# Fitting a minibinder to a site-specific integrase

The site on this Bacillota site-specific integrase posed a mixed chemical problem: exposed leucines lay near arginines, lysines and open backbone groups. A binder had to cover a greasy patch while replacing the water around its charged and polar neighbors.

Target sequence: MVQQIVLPIKDSNILKNVQETLLNSFRAGRRNYTIFQLGKATLLRVSDVMQLKKSDVFTADGTIKQNTFIHDQKTGKANTLYLKPVHADLLDYYDWLQQQNLISEWLFPSIQHPERHITEKQFYKVMAKVGDLLGINYLGTHTMRKTGAYRVYMQSNYNIGLVMQLLNHSSEAMTLTYLGLDQASRETILDQINFG

Starting binder, 80 residues: SLSEETLFILYRAYRAGEALRQPKPDDDGSLDREGVVQFALGGVESPELEAAVRFVMEYVLSHPNVTFEEAIEAYERKVQ

Modelled complex:
């Protein structure tokens, strides 16, 4: 099958709608929403988000670690996560896990099989359904990381070098593509515009 | 005739109906039916609009390949 092009969410109103849809339109809405918020804020690859454990985020007494240490699955290198930007979301998620009686070592368990974490394929399907509901054709599992990187780019006065470093990219062109700023990505966006 | 705001609400109901029609895995990716009703309503509290949203969603679920225009025509026939 032709792989779907995945782009960052650049428009703040679209981002709000995606987040609200994730939270409110699914049976596991709080989990799906928290995955998205955490991935967006930490810039983790989706595979690293899925493999987070509750002990990576929560202390034994139920408070949230401001910083936590993980190993990057792709590179094996140590990475320190800064969790303050998603503190409120994580508190709400902790409460939701208790309400659901979800007993798991995984931060983001499968509802049907809580001994396992949710898979990338399962989360892809969630993002695809959000796209179907909203009429958006560029959402995927990497949307959260791409959206986070785009926000860093915009709020750092277009500091592409910083984004390259945060994403561990070897070229500006690679990063521009990732941010949806290359020609093909612009064409995909323009196809959604009604020019009259 | 239906207002622009009502048509927008019913369009969201149409999209929700299409999304509900797709085969579902377990609970991990399942839409919440009441949640998508509220998605369509967008915070509007109107029993009449809620009934319209539910009608359009059910019509889409029971009529493969129905267009939005056809679903709206069906709703309009029901309420006259």
């Amino acid at each position: 099958m032709v792989q779907q092009i995945v782009l960052p969410i650049k428009d703040s109103n679209i981002l709000k709608n995606v987040q609200e849809t994730l939270l409110n339109s699914f049976r596991a809405g709080r989990r799906n929403y928290t995955i998205f918020q955490l991935g967006k804020a930490t810039l983790l690859r989706v595979s690293d988000v899925m493999q987070l454990k509750k002990s990576d985020v929560f202390t034994a007494d139920g408070t949230i670690k401001q910083n936590t240490f993980i190993h990057d699955q792709k590179t094996g290198k140590a990475n320190t996560l800064y969790l303050k930007p998603v503190h409120a979301d994580l508190l709400d998620y902790y409460d939701w896990l208790q309400q659901q009686n979800l007993i798991s070592e995984w931060l983001f368990p499968s509802i049907q099989h809580p001994e396992r974490h949710i898979t990338e394929k399962q989360f892809y399907k969630v993002m695809a359904k959000v796209g179907d509901l909203l009429g958006i054709n560029y959402l995927g599992t990497h949307t959260m990381r791409k959206t986070g990187a785009y926000r860093v780019y915009m709020q750092s006065n277009y500091n592409i070098g910083l984004v390259m470093q945060l994403l561990n990219h070897s070229s500006e062109a690679m990063t521009l593509t990732y941010l949806g700023l290359d020609q093909a990505s612009r064409e995909t966006i323009l196809d959604q515009i009604n020019f009259g | 005739s239906l207002s622009e705001e009502t048509l927008f609400i019913l369009y969201r109901a149409y999209r929700a109906g299409e999304a509900l029609r797709q085969p579902k895995p377990d609970d991990d990716g399942s839409l919440d039916r009441e949640g998508v009703v509220q998605f369509a309503l967008g915070g509007v509290e109107s029993p009449e609009l809620e009934a319209a949203v539910r009608f359009v969603m059910e019509y889409v679920l029971s009529h493969p390949n129905v267009t939005f225009e056809e679903a709206i025509e069906a709703y309009e026939r029901k309420v006259q």

The binder met the site with its first two helices and the loop between them. Each trial altered the running best and was compared with it. All structures and binding effects here were inferred by computation, not observed.

## The loop's entrance and the flanking helices

Trial 1 changed binder Gln22 to His and Asp26 to Asn. Gln22, in helix 1, had grazed target Asp132, and Asp26, in the loop, target Gln112 and Gln122. There was reason to expect weaker binding. The backbone of His22 hydrogen-bonded to target Lys129, and Asn26 bonded to target Arg27. Losing a negative charge near that arginine may have hurt, but the substitutions were not separated.

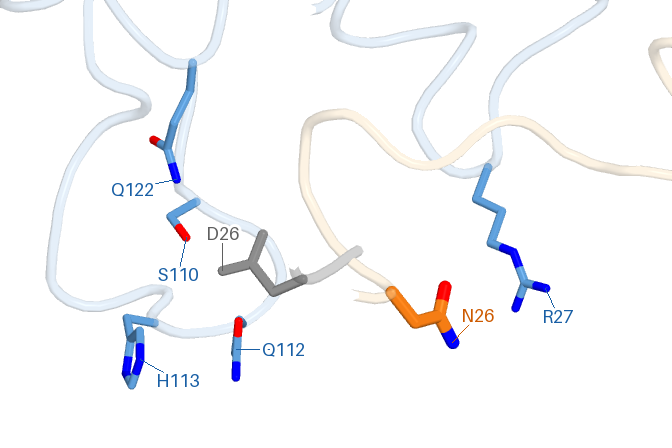
Asp26 to Asn near target Arg27, Gln112 and Gln122, with the old side chain gray, the new one orange and target residues blue. These views use one predicted model apiece and draw its polar contacts as dashes; the description keeps to bonds found in a majority of the models.

Trial 2 changed loop Asp27 to Asn. The aspartate had only brushed target Arg27 and Ile111. The variant was predicted to bind far less strongly, and no reliable pose emerged. Since these side chains have nearly the same shape, the charge may have mattered, either in attracting the target or in organizing the loop.

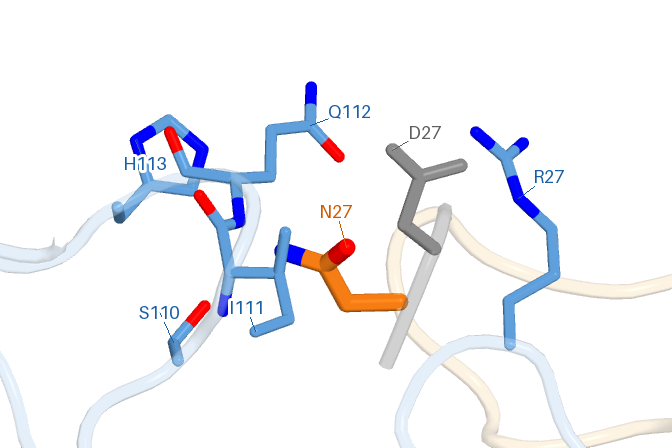
Asp27 to Asn, overlaid on the earlier pose, near target Arg27 and Ile111.

Trial 3 changed Phe39 to Tyr in helix 2, where the ring had rested on target Leu133 and Leu134. Predicted binding moved sharply downward, and the variant could not be placed with confidence. The added hydroxyl perhaps made the rigid side chain too long for its hydrophobic seat.

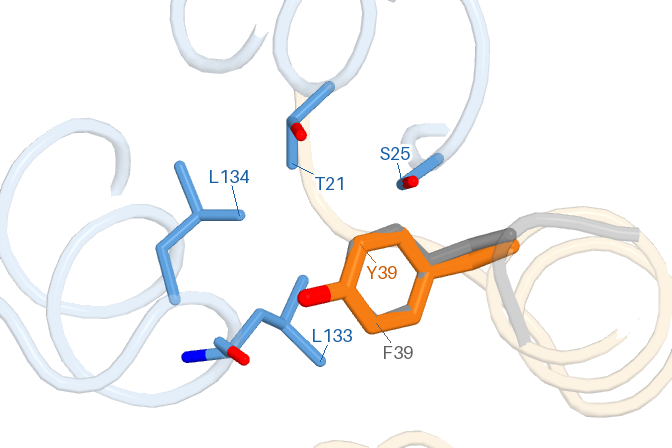
Phe39 to Tyr, overlaid on the earlier pose, beside target Leu133 and Leu134.

Trial 4 changed Pro23 to Leu in the loop and Leu49 to Gln in helix 3. Neither had touched the target consistently. The modelled complex was likely tighter, and this variant became the running best. The new residues also made no lasting contact, and binder Ala19, Asp28 and Ser30 lost some packing. The contacts did not explain the gain, and neither substitution could be credited alone.

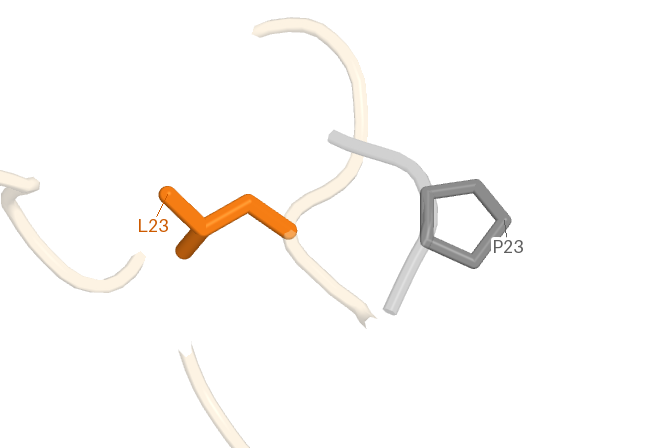
Pro23 to Leu, with the old binder overlaid on the new pose and no target residue close enough to draw.

## The central loop and the helices around it

Trial 5 changed loop Ser30 to Tyr and Asp32 to Asn. Their backbones had hydrogen-bonded to those of target Arg27 and Ser25, respectively, and Asp32 had lain against target Phe26 and Arg27. The computed interface was plausibly much less stable. Both backbone bonds survived, but the packing at position 32 disappeared, as did the bond from binder Gly29 to target Lys129. Added bulk, lost charge or both could have been responsible.

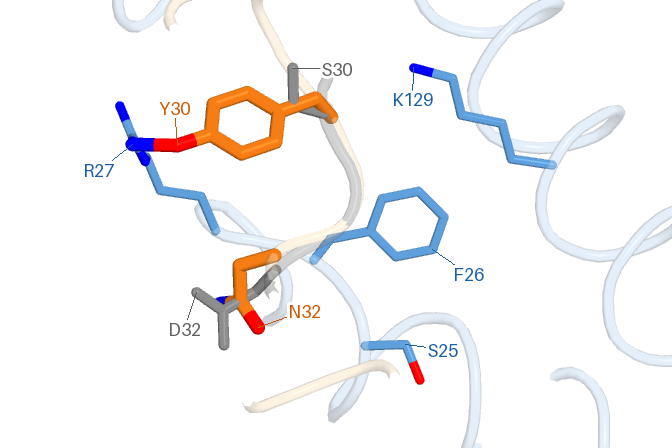
Ser30 to Tyr and Asp32 to Asn beside target Ser25, Phe26, Arg27 and Lys129.

Trial 6 changed Arg12 to Leu in helix 1. The arginine had made glancing contact with target Asn17 and Leu134. Binding was expected to weaken. Leu12 only skimmed target Leu133, so it may have been too short to gain useful burial on the hydrophobic patch.

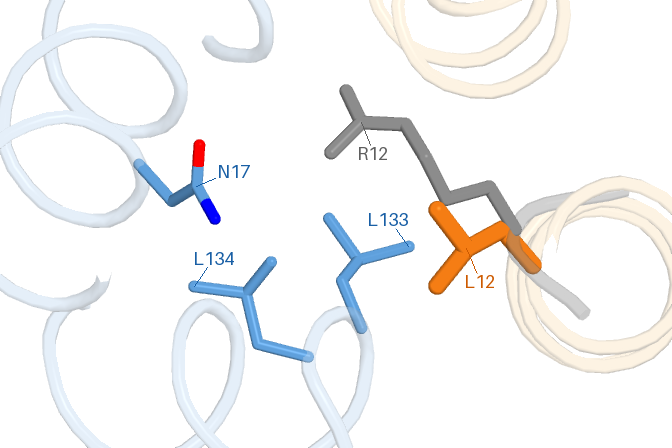
Arg12 to Leu near target Asn17, Leu133 and Leu134.

Trial 7 changed loop Leu31 to Tyr. The leucine had nestled against target Ser25, Phe26 and Lys129. The variant was predicted to bind more strongly and became the running best. Tyr31 lay against target Phe26, Lys129 and Leu133 and hydrogen-bonded to the Lys129 backbone, while binder Gly29 lost its bond to that lysine. The ring seemed to cover nonpolar surface while giving its hydroxyl a partner.

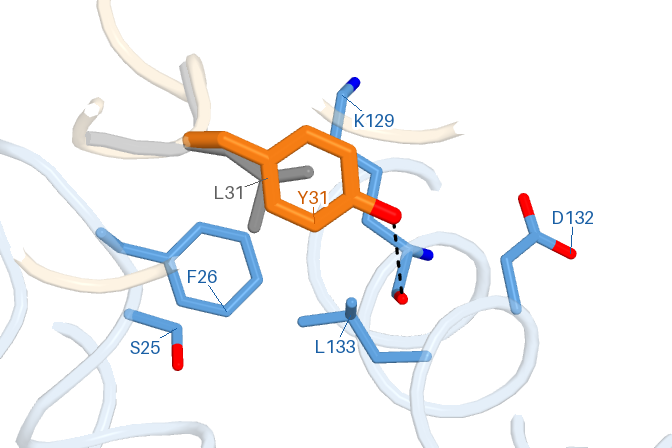
Leu31 to Tyr among target Phe26, Lys129 and Leu133.

Trial 8 changed loop Ser30 to Asp. The serine had paired backbone to backbone with target Arg27. The predicted direction for binding was downward. Yet Asp30 kept that pairing and added a salt bridge to target Arg31, hydrogen bonds to target Asn32 and the Arg27 and Ala28 backbones, and packing on target Phe26 and Ala28. These contacts did not account for the loss, though stripping water from a carboxylate may have cost more than they repaid.

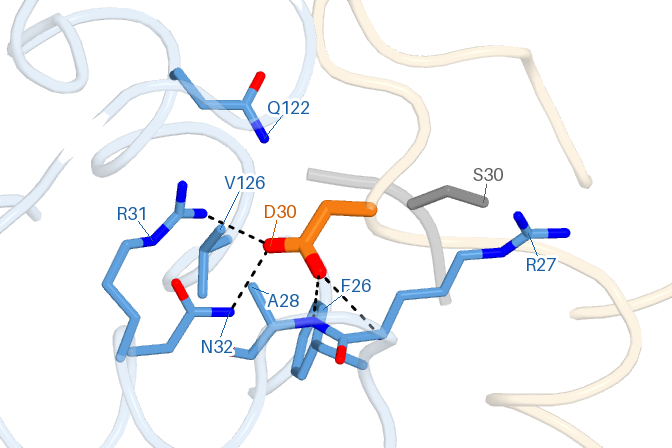
Ser30 to Asp near target Phe26, Arg27, Ala28, Arg31 and Asn32.

Trial 9 changed Leu61 to Gln in helix 3, at a position with no persistent target contact. The modelled complex was likely about as tight as with the running best, which was retained. Gln61 also stayed clear of the target, consistent with the unchanged prediction.

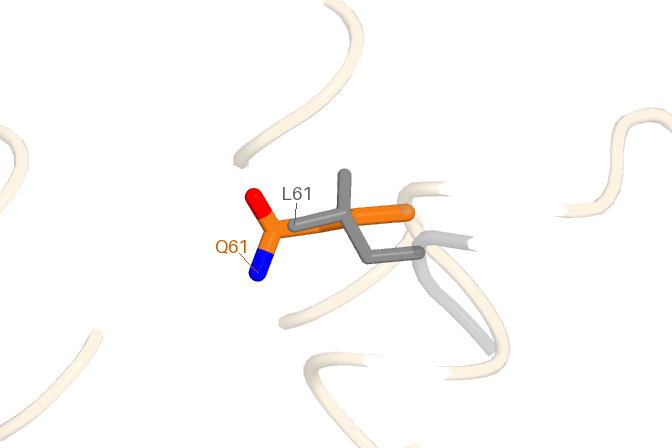
Leu61 to Gln, with no target residue close enough to draw.

Trial 10 changed Gly35 to Glu in helix 2, where the glycine had lightly touched target Asn24 and Ser25. The interface was predicted to be far less stable, and no dependable pose was found. Glycine probably allowed a close approach that left no room for a long, charged side chain.

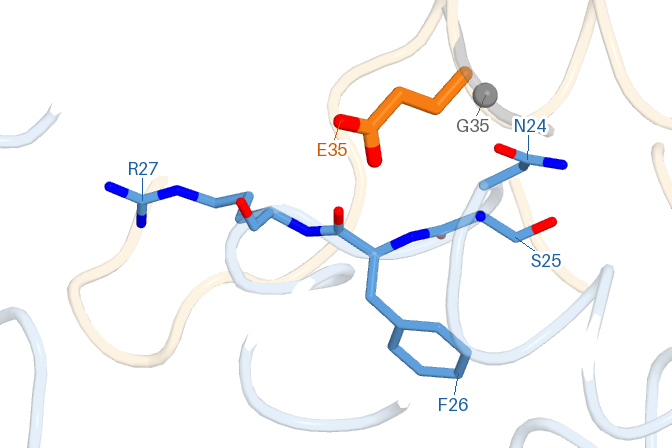
Gly35 to Glu, overlaid on the earlier pose, facing target Asn24 and Ser25.

Trial 11 changed Asp28 to Val and Phe39 to Met. In the loop, Asp28 had formed a salt bridge with target Arg31, pressed against target Ser110 and Ile111, and bonded to the Ile111 backbone. Phe39 had covered the target's leucine pair. Much weaker binding was expected, with no trustworthy pose. Valine cannot make a carboxylate's bonds and methionine lacks a flat ring, but their shares of the loss remained unknown.

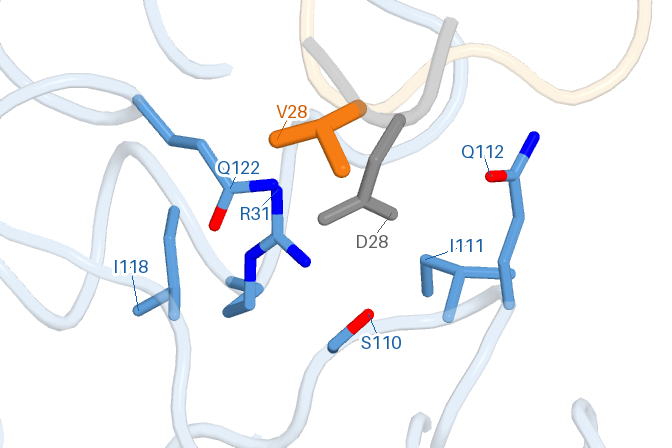
Asp28 to Val near target Arg31, Ser110, Ile111 and Gln122.

## The loop's exit and helix 2

Trial 12 changed Asp32 to Arg. The aspartate had lain on target Phe26 and Arg27, its backbone bonded to that of target Ser25. The variant was computed to bind much less strongly. Arg32 kept the Ser25 and Phe26 contacts and bonded to the target's Asn24 backbone, but no longer lay on Arg27. Binder Asp26 gained a salt bridge to target Arg27, and Asp28 a bond to target Gln122. These gains apparently could not offset reversing a charge beside a target arginine.

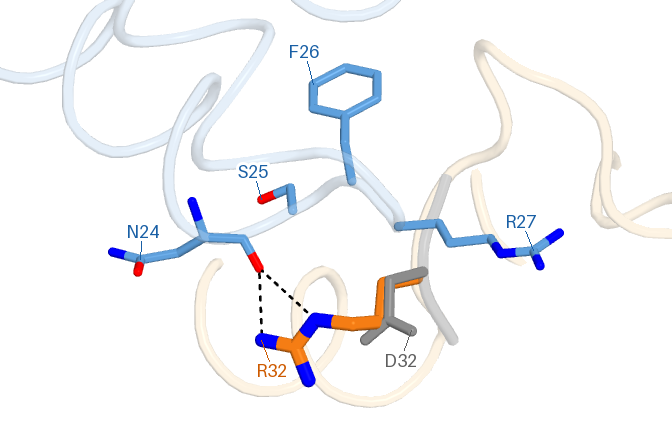
Asp32 to Arg beside target Asn24, Ser25, Phe26 and Arg27.

Trial 13 changed the same Asp32, beside target Ser25, Phe26 and Arg27, to Leu. Predicted binding fell steeply, and the pose was uncertain. Leucine is branched like aspartate but nonpolar, which suggested that packing alone was insufficient here.

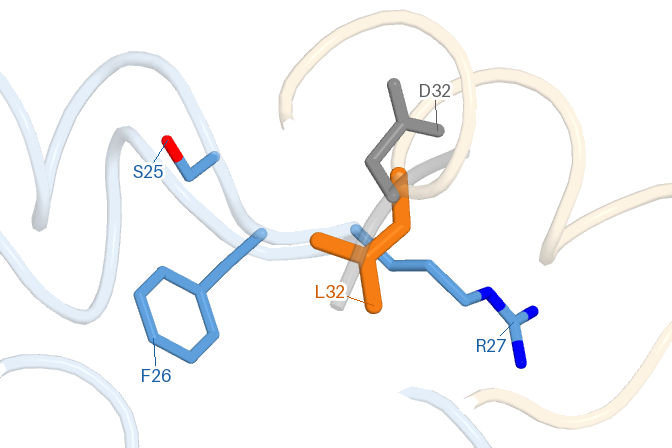
Asp32 to Leu, overlaid on the earlier pose, near target Ser25, Phe26 and Arg27.

Trial 14 changed Phe39 to Asn, taking the ring off target Leu133 and Leu134. The modelled complex was likely looser. Asn39 instead touched and hydrogen-bonded to target Thr21 and Asn24, while several contacts shifted elsewhere. Polar bonds apparently did not repay the lost hydrophobic cover, although the small amide may have been easier to accommodate than tyrosine.

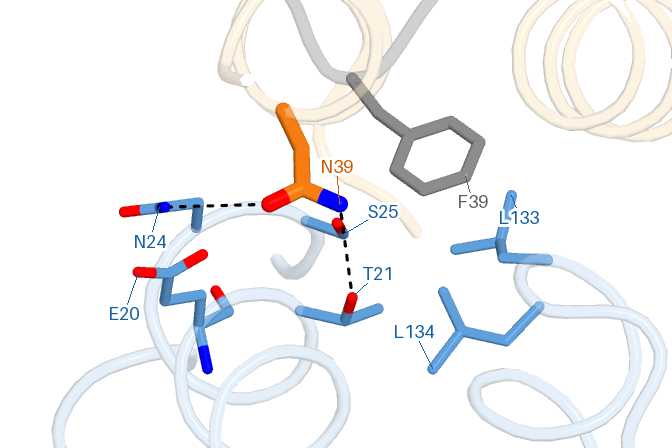
Phe39 to Asn among target Thr21, Asn24, Leu133 and Leu134.

Trial 15 changed Asp32 to Pro, where the backbone had bonded to target Ser25. The interface was expected to be much less stable, with no convincing pose. Proline lacks a backbone NH and constrains the chain, but it also shared the loss of negative charge with every other replacement here, making that the simplest common explanation.

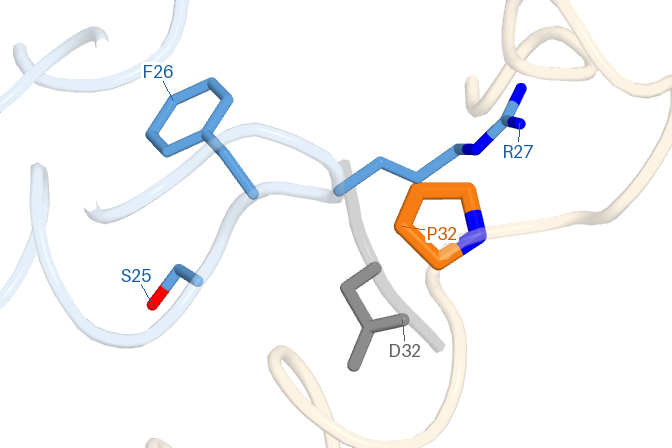
Asp32 to Pro, overlaid on the earlier pose, near target Ser25, Phe26 and Arg27.

## The charged rim

Trial 16 changed loop Gly29 to Asp. The glycine had just reached target Phe26, Val126 and Lys129. There was reason to expect stronger binding, and the variant became the running best. Asp29 leaned on target Lys125 and held target Lys129 through a salt bridge and a backbone hydrogen bond. Binder Asp26 gained a salt bridge to target Arg27, and Asp28 engaged target Gln122, while Pro25 lost its backbone bond to target Arg27. The carboxylate seemed well matched to the neighboring lysines.

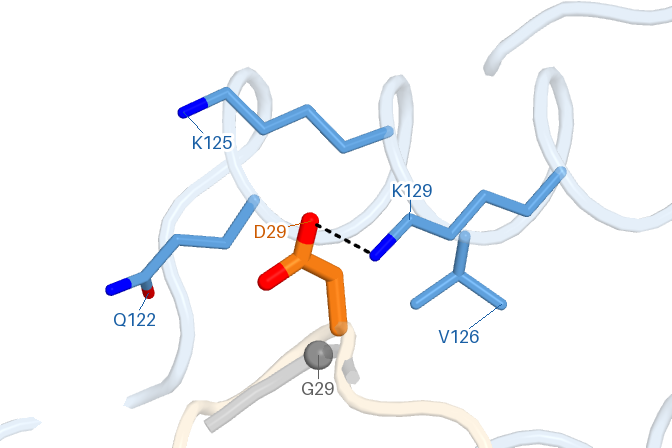
Gly29 to Asp beside target Lys125, Val126 and Lys129.

Trial 17 changed Gly42 to Lys in helix 2, where the glycine had no regular target contact. The variant was predicted to bind about as strongly and was not carried forward. Lys42 formed a salt bridge with target Glu20, but such a peripheral pair may gain little over contact with water.

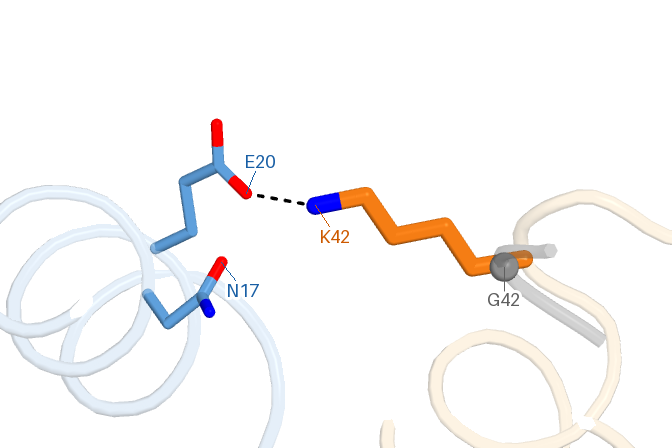
Gly42 to Lys near target Asn17 and Glu20.

Trial 18 changed loop Asp26 to Gln. The aspartate had a salt bridge to target Arg27 and a backbone hydrogen bond to target Gln112. Predicted binding moved downward. Gln26 kept the backbone bond and both touched and hydrogen-bonded to target Arg27. As with asparagine earlier, a neutral amide seemed a poorer partner for the arginine.

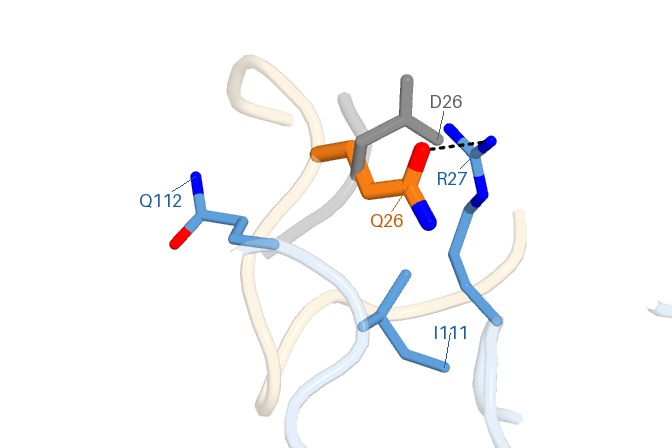
Asp26 to Gln near target Arg27, Ile111 and Gln112.

## The assembled interface

The overall best came from trial 16 and carried Pro23 to Leu, Leu49 to Gln, Leu31 to Tyr and Gly29 to Asp. It had a confidently modelled interface and was predicted to bind far better than the start.

Final binder: SLSEETLFILYRAYRAGEALRQLKPDDDDSYDREGVVQFALGGVESPEQEAAVRFVMEYVLSHPNVTFEEAIEAYERKVQ

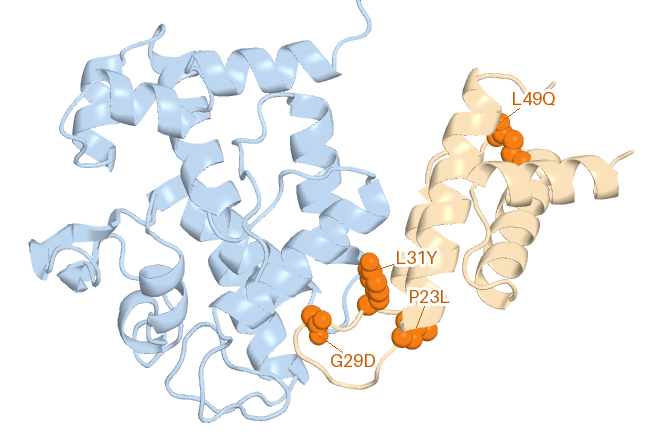
The whole final complex, with the target pale blue, the binder pale orange and side chains that differ from the start as orange spheres.

The predictions favored an acidic binder loop, with Asp26 facing target Arg27, Asp28 facing target Arg31 and Ser110, and Asp29 facing target Lys129. They also favored keeping binder Asp27 and Asp32, although neither showed a salt bridge. The backbones of binder Ser30 and Asp32 paired with target Arg27 and Ser25. Hydrophobic cover came from binder Tyr31 on target Phe26 and Leu133, Phe39 on target Leu133 and Leu134, and Arg15, which lay on target Leu133 and bonded to the target's Asp132 backbone.

The predictions argued against neutralizing those loop aspartates, adding another at binder position 30, putting glutamate at Gly35, exchanging Arg12 for leucine, or replacing Phe39 with tyrosine or asparagine. Overall they favored negative charges at selected loop positions and closely fitted aromatic rings over the nonpolar patch.